The target is an HTH arsR-type domain-containing protein from bacteria.

Target sequence: MEVKVSSSPFGGRTRTRALLALRLLGESYPRELARLLEAPLSGVQKALASLERDGLVAARSLGRTRVFRIEPRYFAFDALQRFLERLAEPEADLRARVAALRRRPRRTGKPL

Starting nanobody, numbered sequentially along the chain: QVQLQESGGGLVQAGDSLRLSCAASGRTSSIGLTGWFRQAPGKEREFVAGIERILGITHYADFVKGRFTISRDNVKNTVYLQMNSLKPEDTAVYYCAAMILNYSPSRPSKYDYWGQGTQVTVSS

A model of the two together, with the target as the first chain:
Amino acid sequence: MEVKVSSSPFGGRTRTRALLALRLLGESYPRELARLLEAPLSGVQKALASLERDGLVAARSLGRTRVFRIEPRYFAFDALQRFLERLAEPEADLRARVAALRRRPRRTGKPL
Amino acid sequence: QVQLQESGGGLVQAGDSLRLSCAASGRTSSIGLTGWFRQAPGKEREFVAGIERILGITHYADFVKGRFTISRDNVKNTVYLQMNSLKPEDTAVYYCAAMILNYSPSRPSKYDYWGQGTQVTVSS
Repeated sequence: MEVKVSSSPFGGRTRTRALLALRLLGESYPRELARLLEAPLSGVQKALASLERDGLVAARSLGRTRVFRIEPRYFAFDALQRFLERLAEPEADLRARVAALRRRPRRTGKPL
Repeated sequence: QVQLQESGGGLVQAGDSLRLSCAASGRTSSIGLTGWFRQAPGKEREFVAGIERILGITHYADFVKGRFTISRDNVKNTVYLQMNSLKPEDTAVYYCAAMILNYSPSRPSKYDYWGQGTQVTVSS
């Protein structure tokens, strides 16, 4: 049996893809991530809460919205960043979606 | 930590070109975005250009108008600023800066590491 790494080395597909998206975006909020990942908001919120408990992401408040980023104080931050960079290489759809987002200004009043 | 060293500055005449380099050392894989800023005497530091490490997406200040091009070499951990058609108003100290996470590239307060700067002087 080949080990099917199935792109979920962080315990679940949504957890893993949220980390990939944060690596590419820098920071984001749950509704943006849900839209980007084409995943239910509640699943993204659960994944972010779990990642926060594990010390992999950090949050800050921006008004009533929590904004998340990869935790710079994570003890293996450099290794994590490098691994996520490599893991993101074959993710053509996610990379294209992030690039498209970068080309459009965020609306006035949106967090970030 | 990350250390940044600029090079390639100097004295040139209007219309000339220069290529600035920003070599990064230390924990360079943690860099999300590298940018160039410039500061003329008595003026605020202003954003020139930035490039994202993974996607290679570039960002330019409006005054650049295609005269400058930013690029990167992730193997050498070096970011380049090719400056063409230089004008006397481009005279400034040019600073390289690195951001661990990909925030808005034009805001100096978002950058975590800064180089010492390299002087660019453009005479008429």

All structures and binding effects here are computed rather than measured, and may be mistaken.

## Step 1: Positions 27, 29 and 54

We begin with asparagine in place of the binder's Arg27, aspartate in place of Ser29 and asparagine in place of Ile54. Together they are predicted to impair binding. Originally, Arg27 forms a salt bridge with target Asp78, Ser29 hydrogen-bonds to target Arg23 and Arg82, and Ile54 rests against target Arg23, Leu24 and Glu85. The variant cannot be placed reliably, and we cannot single out a culprit. Our template, the best design so far, remains the starting one.

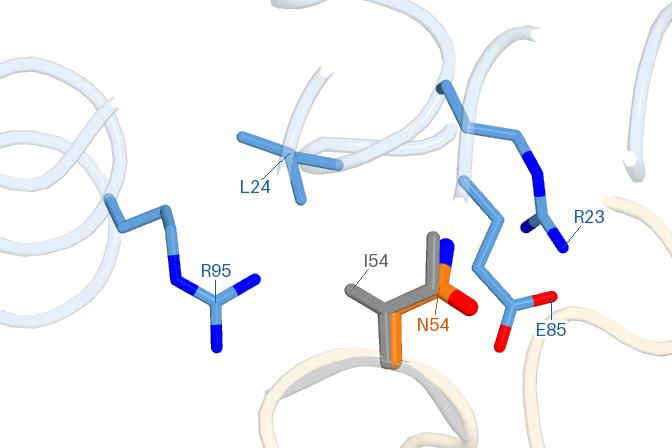
Asparagine (orange) in place of Ile54 (gray), overlaid on the earlier pose, with target Arg23, Leu24, Glu85 and Arg95 (blue). Dashes in these pictures mark polar contacts in a single prediction; some don't hold up in repeat predictions, and the text doesn't count them.

## Step 2: Position 101

Arginine in place of Leu101, in CDR3, comes out behind in the prediction. The leucine lies against target Arg69. No dependable pose emerges for the variant, but putting one positive charge beside another is a plausible problem.

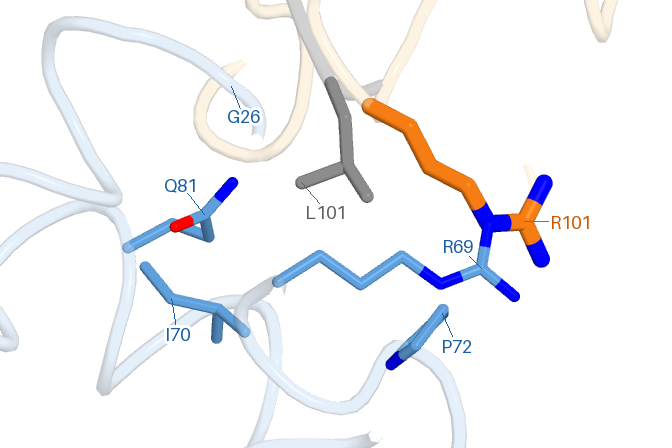
Arginine in place of Leu101, overlaid on the earlier pose, near target Arg69, Ile70 and Pro72.

## Step 3: Position 100

With glutamine in place of Ile100, predicted affinity decreases. This CDR3 isoleucine meets the ring of target Phe77. The variant's position is uncertain, though a polar amide probably makes a poorer partner for that ring.

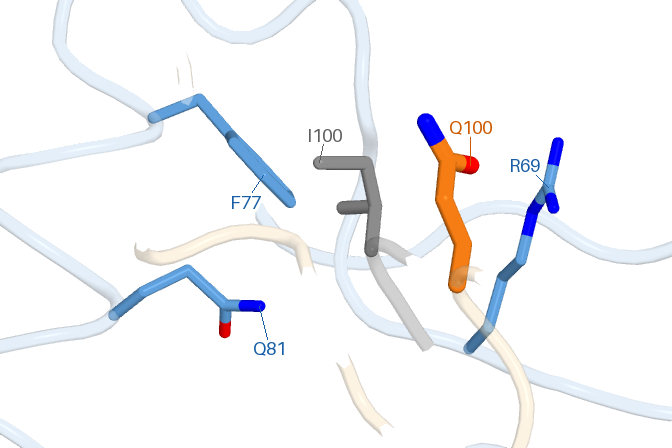
Glutamine in place of Ile100, with target Arg69, Phe77 and Gln81.

## Step 4: Position 54

Leucine in place of Ile54, in CDR2, is disfavored by the calculation. The fit against target Arg23, Leu24 and Glu85 gives way to an uncertain pose. These side chains are equally large and branch differently, which suggests that shape matters here.

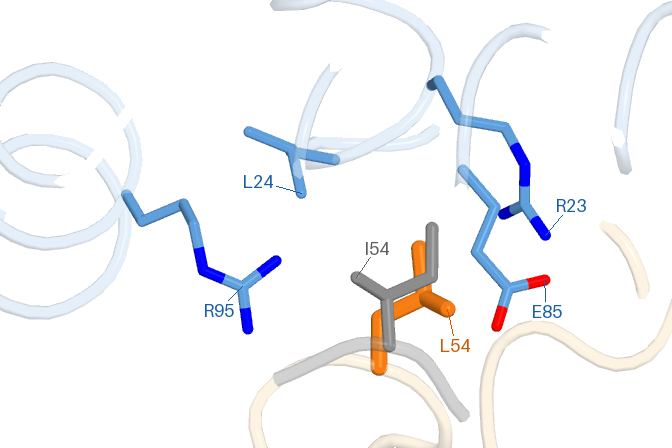
Leucine in place of Ile54, with target Arg23, Leu24, Glu85 and Arg95.

## Step 5: Position 52

Glycine in place of Glu52 is predicted to impair binding. This CDR2 glutamate lies along target Arg102 and forms a salt bridge with it. Glycine has no side chain to do either, a likely explanation, although the variant gives no trustworthy structure.

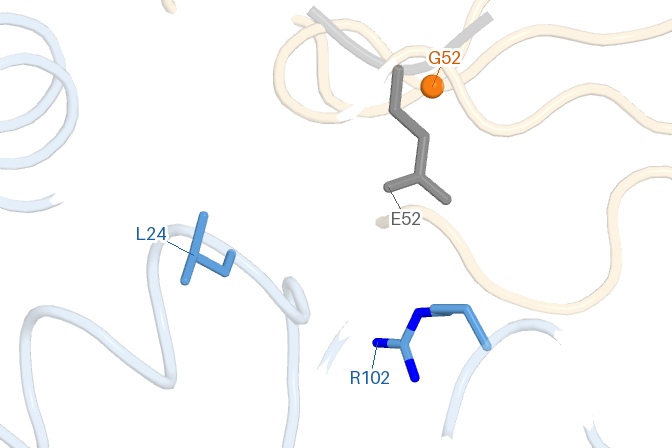
Glycine in place of Glu52, with target Leu24 and Arg102.

## Step 6: Position 29

Glycine in place of Ser29, in CDR1, is predicted to improve binding. It gives up the serine's contacts with target Arg82, keeps the backbone hydrogen bond to target Arg23 and adds one to target Asp78. Perhaps glycine's flexibility lets the backbone settle better, even though binder Arg53 now sits near the like charge of target Arg82. This becomes the template.

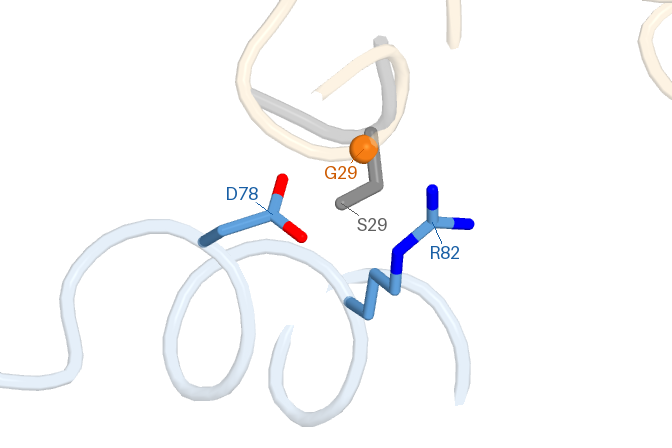
Glycine in place of Ser29, with target Asp78 and Arg82.

## Step 7: Position 104

Asparagine in place of Ser104, in CDR3, comes out ahead in the prediction. The serine has no lasting contact, and the asparagine only grazes target Arg107 and Thr108. The benefit may be indirect: binder Leu55 now reaches target Ala99, and binder Asn102 gains a backbone hydrogen bond to target Arg102. We carry Asn104 forward.

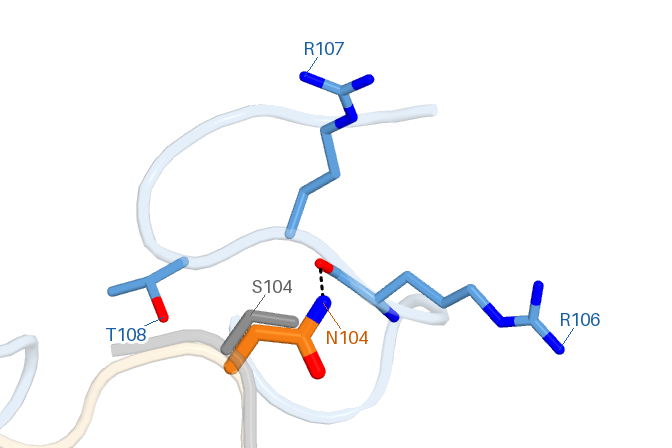
Asparagine in place of Ser104, with target Arg106, Arg107 and Thr108.

## Step 8: Position 54

Now take asparagine in place of Ile54 on its own. Predicted affinity decreases sharply, and the model finds no convincing arrangement. A small polar group presumably cannot reproduce isoleucine's fit against target Leu24 and the carbon stretches of Arg23 and Glu85.

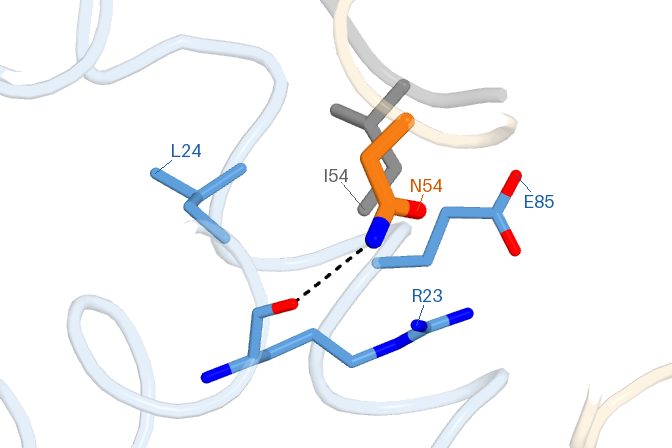
Asparagine in place of Ile54, with target Arg23, Leu24 and Glu85.

## Step 9: Positions 26, 29 and 53

Next come aspartate in place of the binder's Gly26, serine in place of Gly29 and proline in place of Arg53. The trio is strongly disfavored by the calculation, and the binder shifts. Position 26 loses a faint touch on target Arg82, position 29 trades its backbone hydrogen bonds for a brush with target Asp78, and proline removes the salt bridge to target Glu85. Binder Arg27 and Ser30 also lose contacts. Gains at target Arg102 and Arg103 apparently do not compensate, and we cannot apportion the blame.

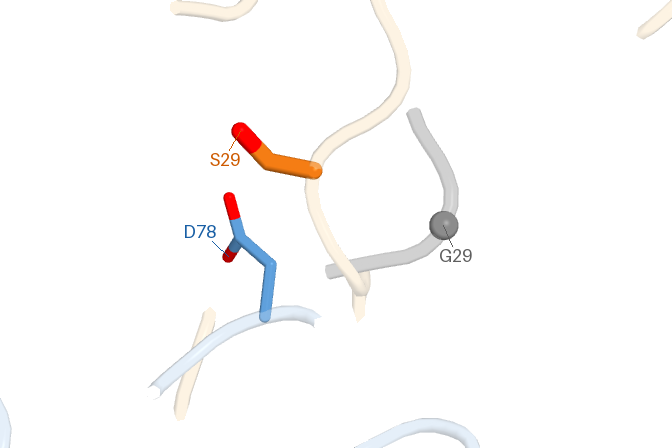
Serine in place of Gly29 near target Asp78, with the old binder overlaid on the new pose.

## Step 10: Position 101

Valine in place of Leu101 comes out far behind in the prediction. It touches target Gly26 but lacks leucine's contact with target Arg69, while binder Ile31 and Asn102 lose hydrogen bonds. Valine may be too short to support the loop here.

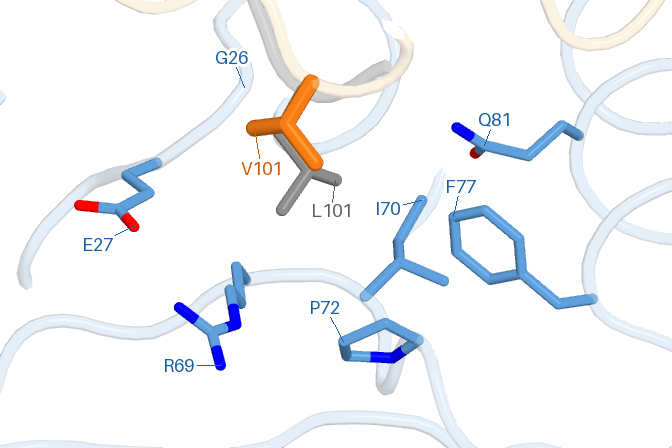
Valine in place of Leu101, with target Gly26, Arg69, Pro72 and Phe77.

## Step 11: Position 52

With aspartate in place of Glu52, predicted affinity increases. The salt bridge to target Arg102 survives without the glutamate's packing, and binder Ile57 gains contact with target Arg103. Recalling the glycine result, we can infer that the charge matters and that a shorter acid fits better. Asp52 joins the template.

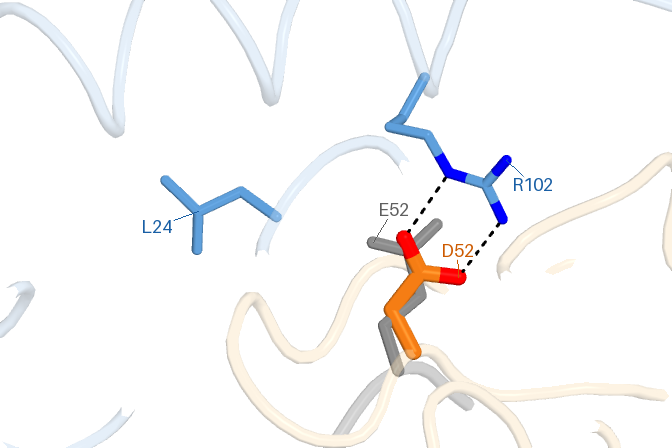
Aspartate in place of Glu52, with target Leu24 and Arg102.

## Step 12: Positions 33, 101 and 110

Here the binder gets alanine in place of Leu33, phenylalanine in place of Leu101 and tyrosine in place of Lys110. The combination is favored by the calculation. Leu101 by now touches target Gly26 and Arg69, and the broader ring extends that patch to Ile70, Pro72 and Phe77. Neither Ala33 nor Tyr110 holds a persistent contact. Binder His59 gains a hydrogen bond to the backbone of target Arg102, while binder Asn102 loses its bond to target Leu24. The ring is a plausible contributor, but this step does not isolate it. All three substitutions enter the template.

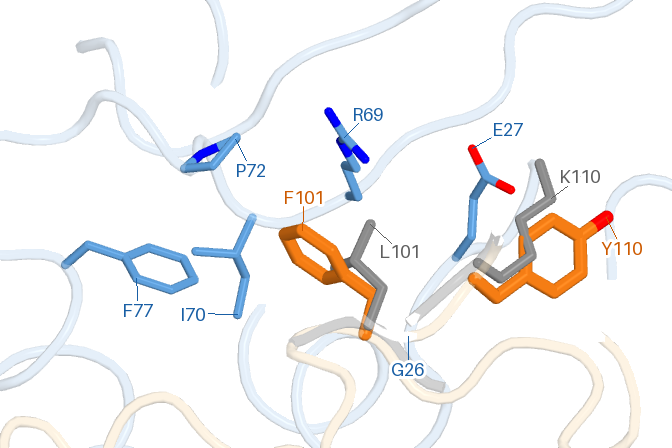
Phenylalanine in place of Leu101 and tyrosine in place of Lys110, with target Gly26, Arg69, Ile70, Pro72 and Phe77.

## Step 13: Positions 29, 30 and 102

Arginine in place of Gly29, tryptophan in place of Ser30 and lysine in place of Asn102 are together predicted to impair binding severely. The old residues make backbone hydrogen bonds to target Arg23, Asp78 and Arg102, and Ser30 leans on target Phe77. Added bulk and positive charge might disturb these, but without a reliable pose that is conjecture.

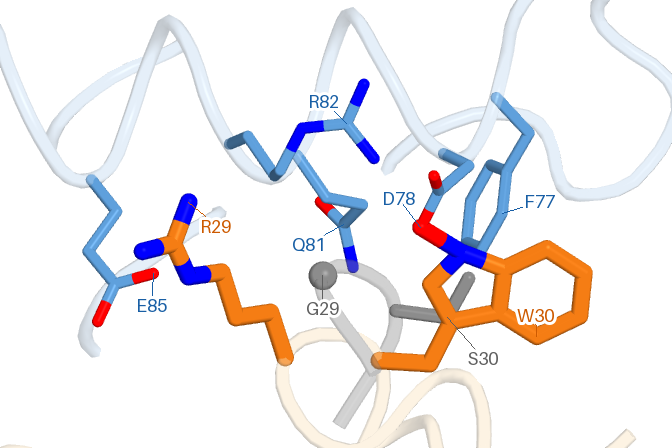
Arginine in place of Gly29 and tryptophan in place of Ser30, with target Phe77, Asp78 and Arg82.

## Step 14: Position 103

With phenylalanine in place of Tyr103, in CDR3, predicted affinity decreases. The ring still rests on target Glu27, but without the hydroxyl it loses the hydrogen bond to target Arg69. Binder Phe101 also slips off target Ile70, while Asn102 regains its bond to target Leu24. Which change matters is unclear from this comparison.

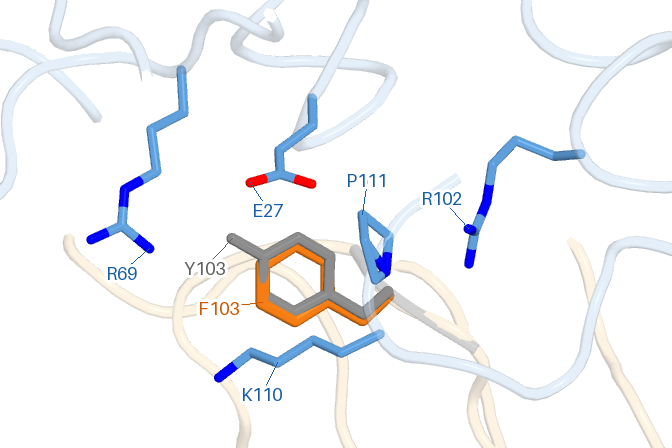
Phenylalanine in place of Tyr103, with target Glu27, Arg69 and Arg102.

## Step 15: Position 29

Glutamate in place of Gly29 is disfavored by the calculation. It forms a salt bridge with target Arg82, and binder Arg27 forms another with target Asp78. However, binder Ser30 and Ile31 lose backbone hydrogen bonds, and Arg53 loses its packing against target Glu85. The close fit that glycine allows seems worth more than the new charge pairs.

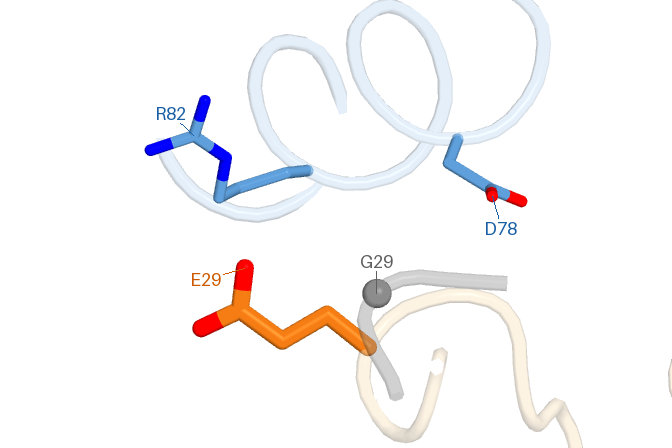
Glutamate in place of Gly29, with target Asp78 and Arg82.

## Step 16: Position 101

Leucine in place of Phe101 comes out far behind in the prediction, with no well-defined pose. This reverses just one substitution from step 12, so it isolates the ring's importance in this template, probably for its broad contact with target Gly26, Arg69, Ile70, Pro72 and Phe77.

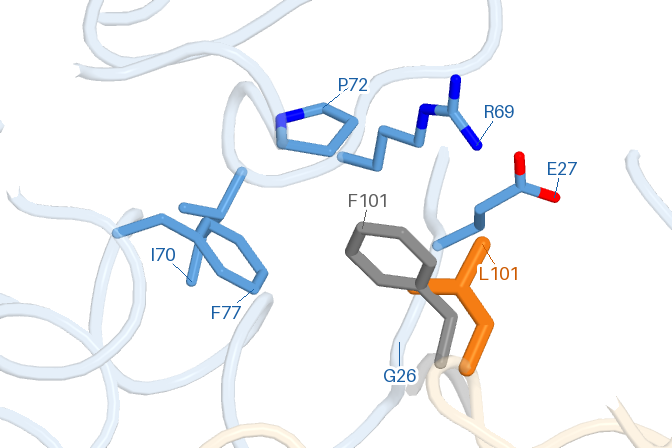
Leucine in place of Phe101, with target Gly26, Arg69, Ile70, Pro72 and Phe77.

## Step 17: Position 103

Leucine in place of Tyr103 leaves predicted affinity about the same. It keeps contact with target Glu27, loses the hydrogen bond to target Arg69 and adds a backbone one to target Arg102. The changes elsewhere match those with phenylalanine, so the added bond may offset the lost one. The template keeps tyrosine.

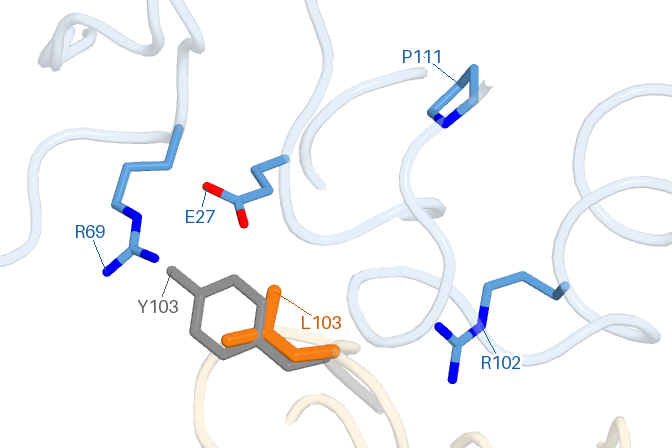
Leucine in place of Tyr103, with target Glu27, Arg69 and Arg102.

## The resulting design

The best design overall is that of step 12, far ahead of the start in the prediction. Its new residues are Gly29, Ala33, Asp52, Phe101, Asn104 and Tyr110.

Final sequence: QVQLQESGGGLVQAGDSLRLSCAASGRTGSIGATGWFRQAPGKEREFVAGIDRILGITHYADFVKGRFTISRDNVKNTVYLQMNSLKPEDTAVYYCAAMIFNYNPSRPSYYDYWGQGTQVTVSS

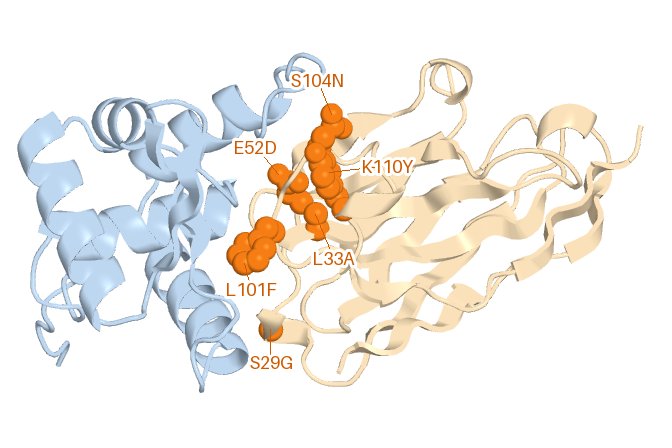
The final complex, with the target pale blue, the binder pale orange and side chains that differ from the start as orange spheres.

So what does this target want? In CDR1, the predictions favor glycine at 29, with the backbone of residues 29 to 31 hydrogen-bonding to target Arg23 and Asp78. In CDR2, they favor a short acid at 52 facing target Arg102, and isoleucine at 54 against target Arg23, Leu24 and Glu85. Binder Arg53 adds a salt bridge, and Leu55 and Ile57 add nonpolar contact, though none is tested alone.

In CDR3, the predictions favor nonpolar isoleucine at 100 against target Phe77, and a broad aromatic ring at 101. Position 103 accepts tyrosine or leucine better than phenylalanine, and asparagine at 104 helps, perhaps indirectly.

They disfavor removing the acid at 52, changing the shape or polarity of 54, putting a polar residue at 100 or a smaller or positive one at 101, and trading CDR1's backbone hydrogen bonds for extra salt bridges.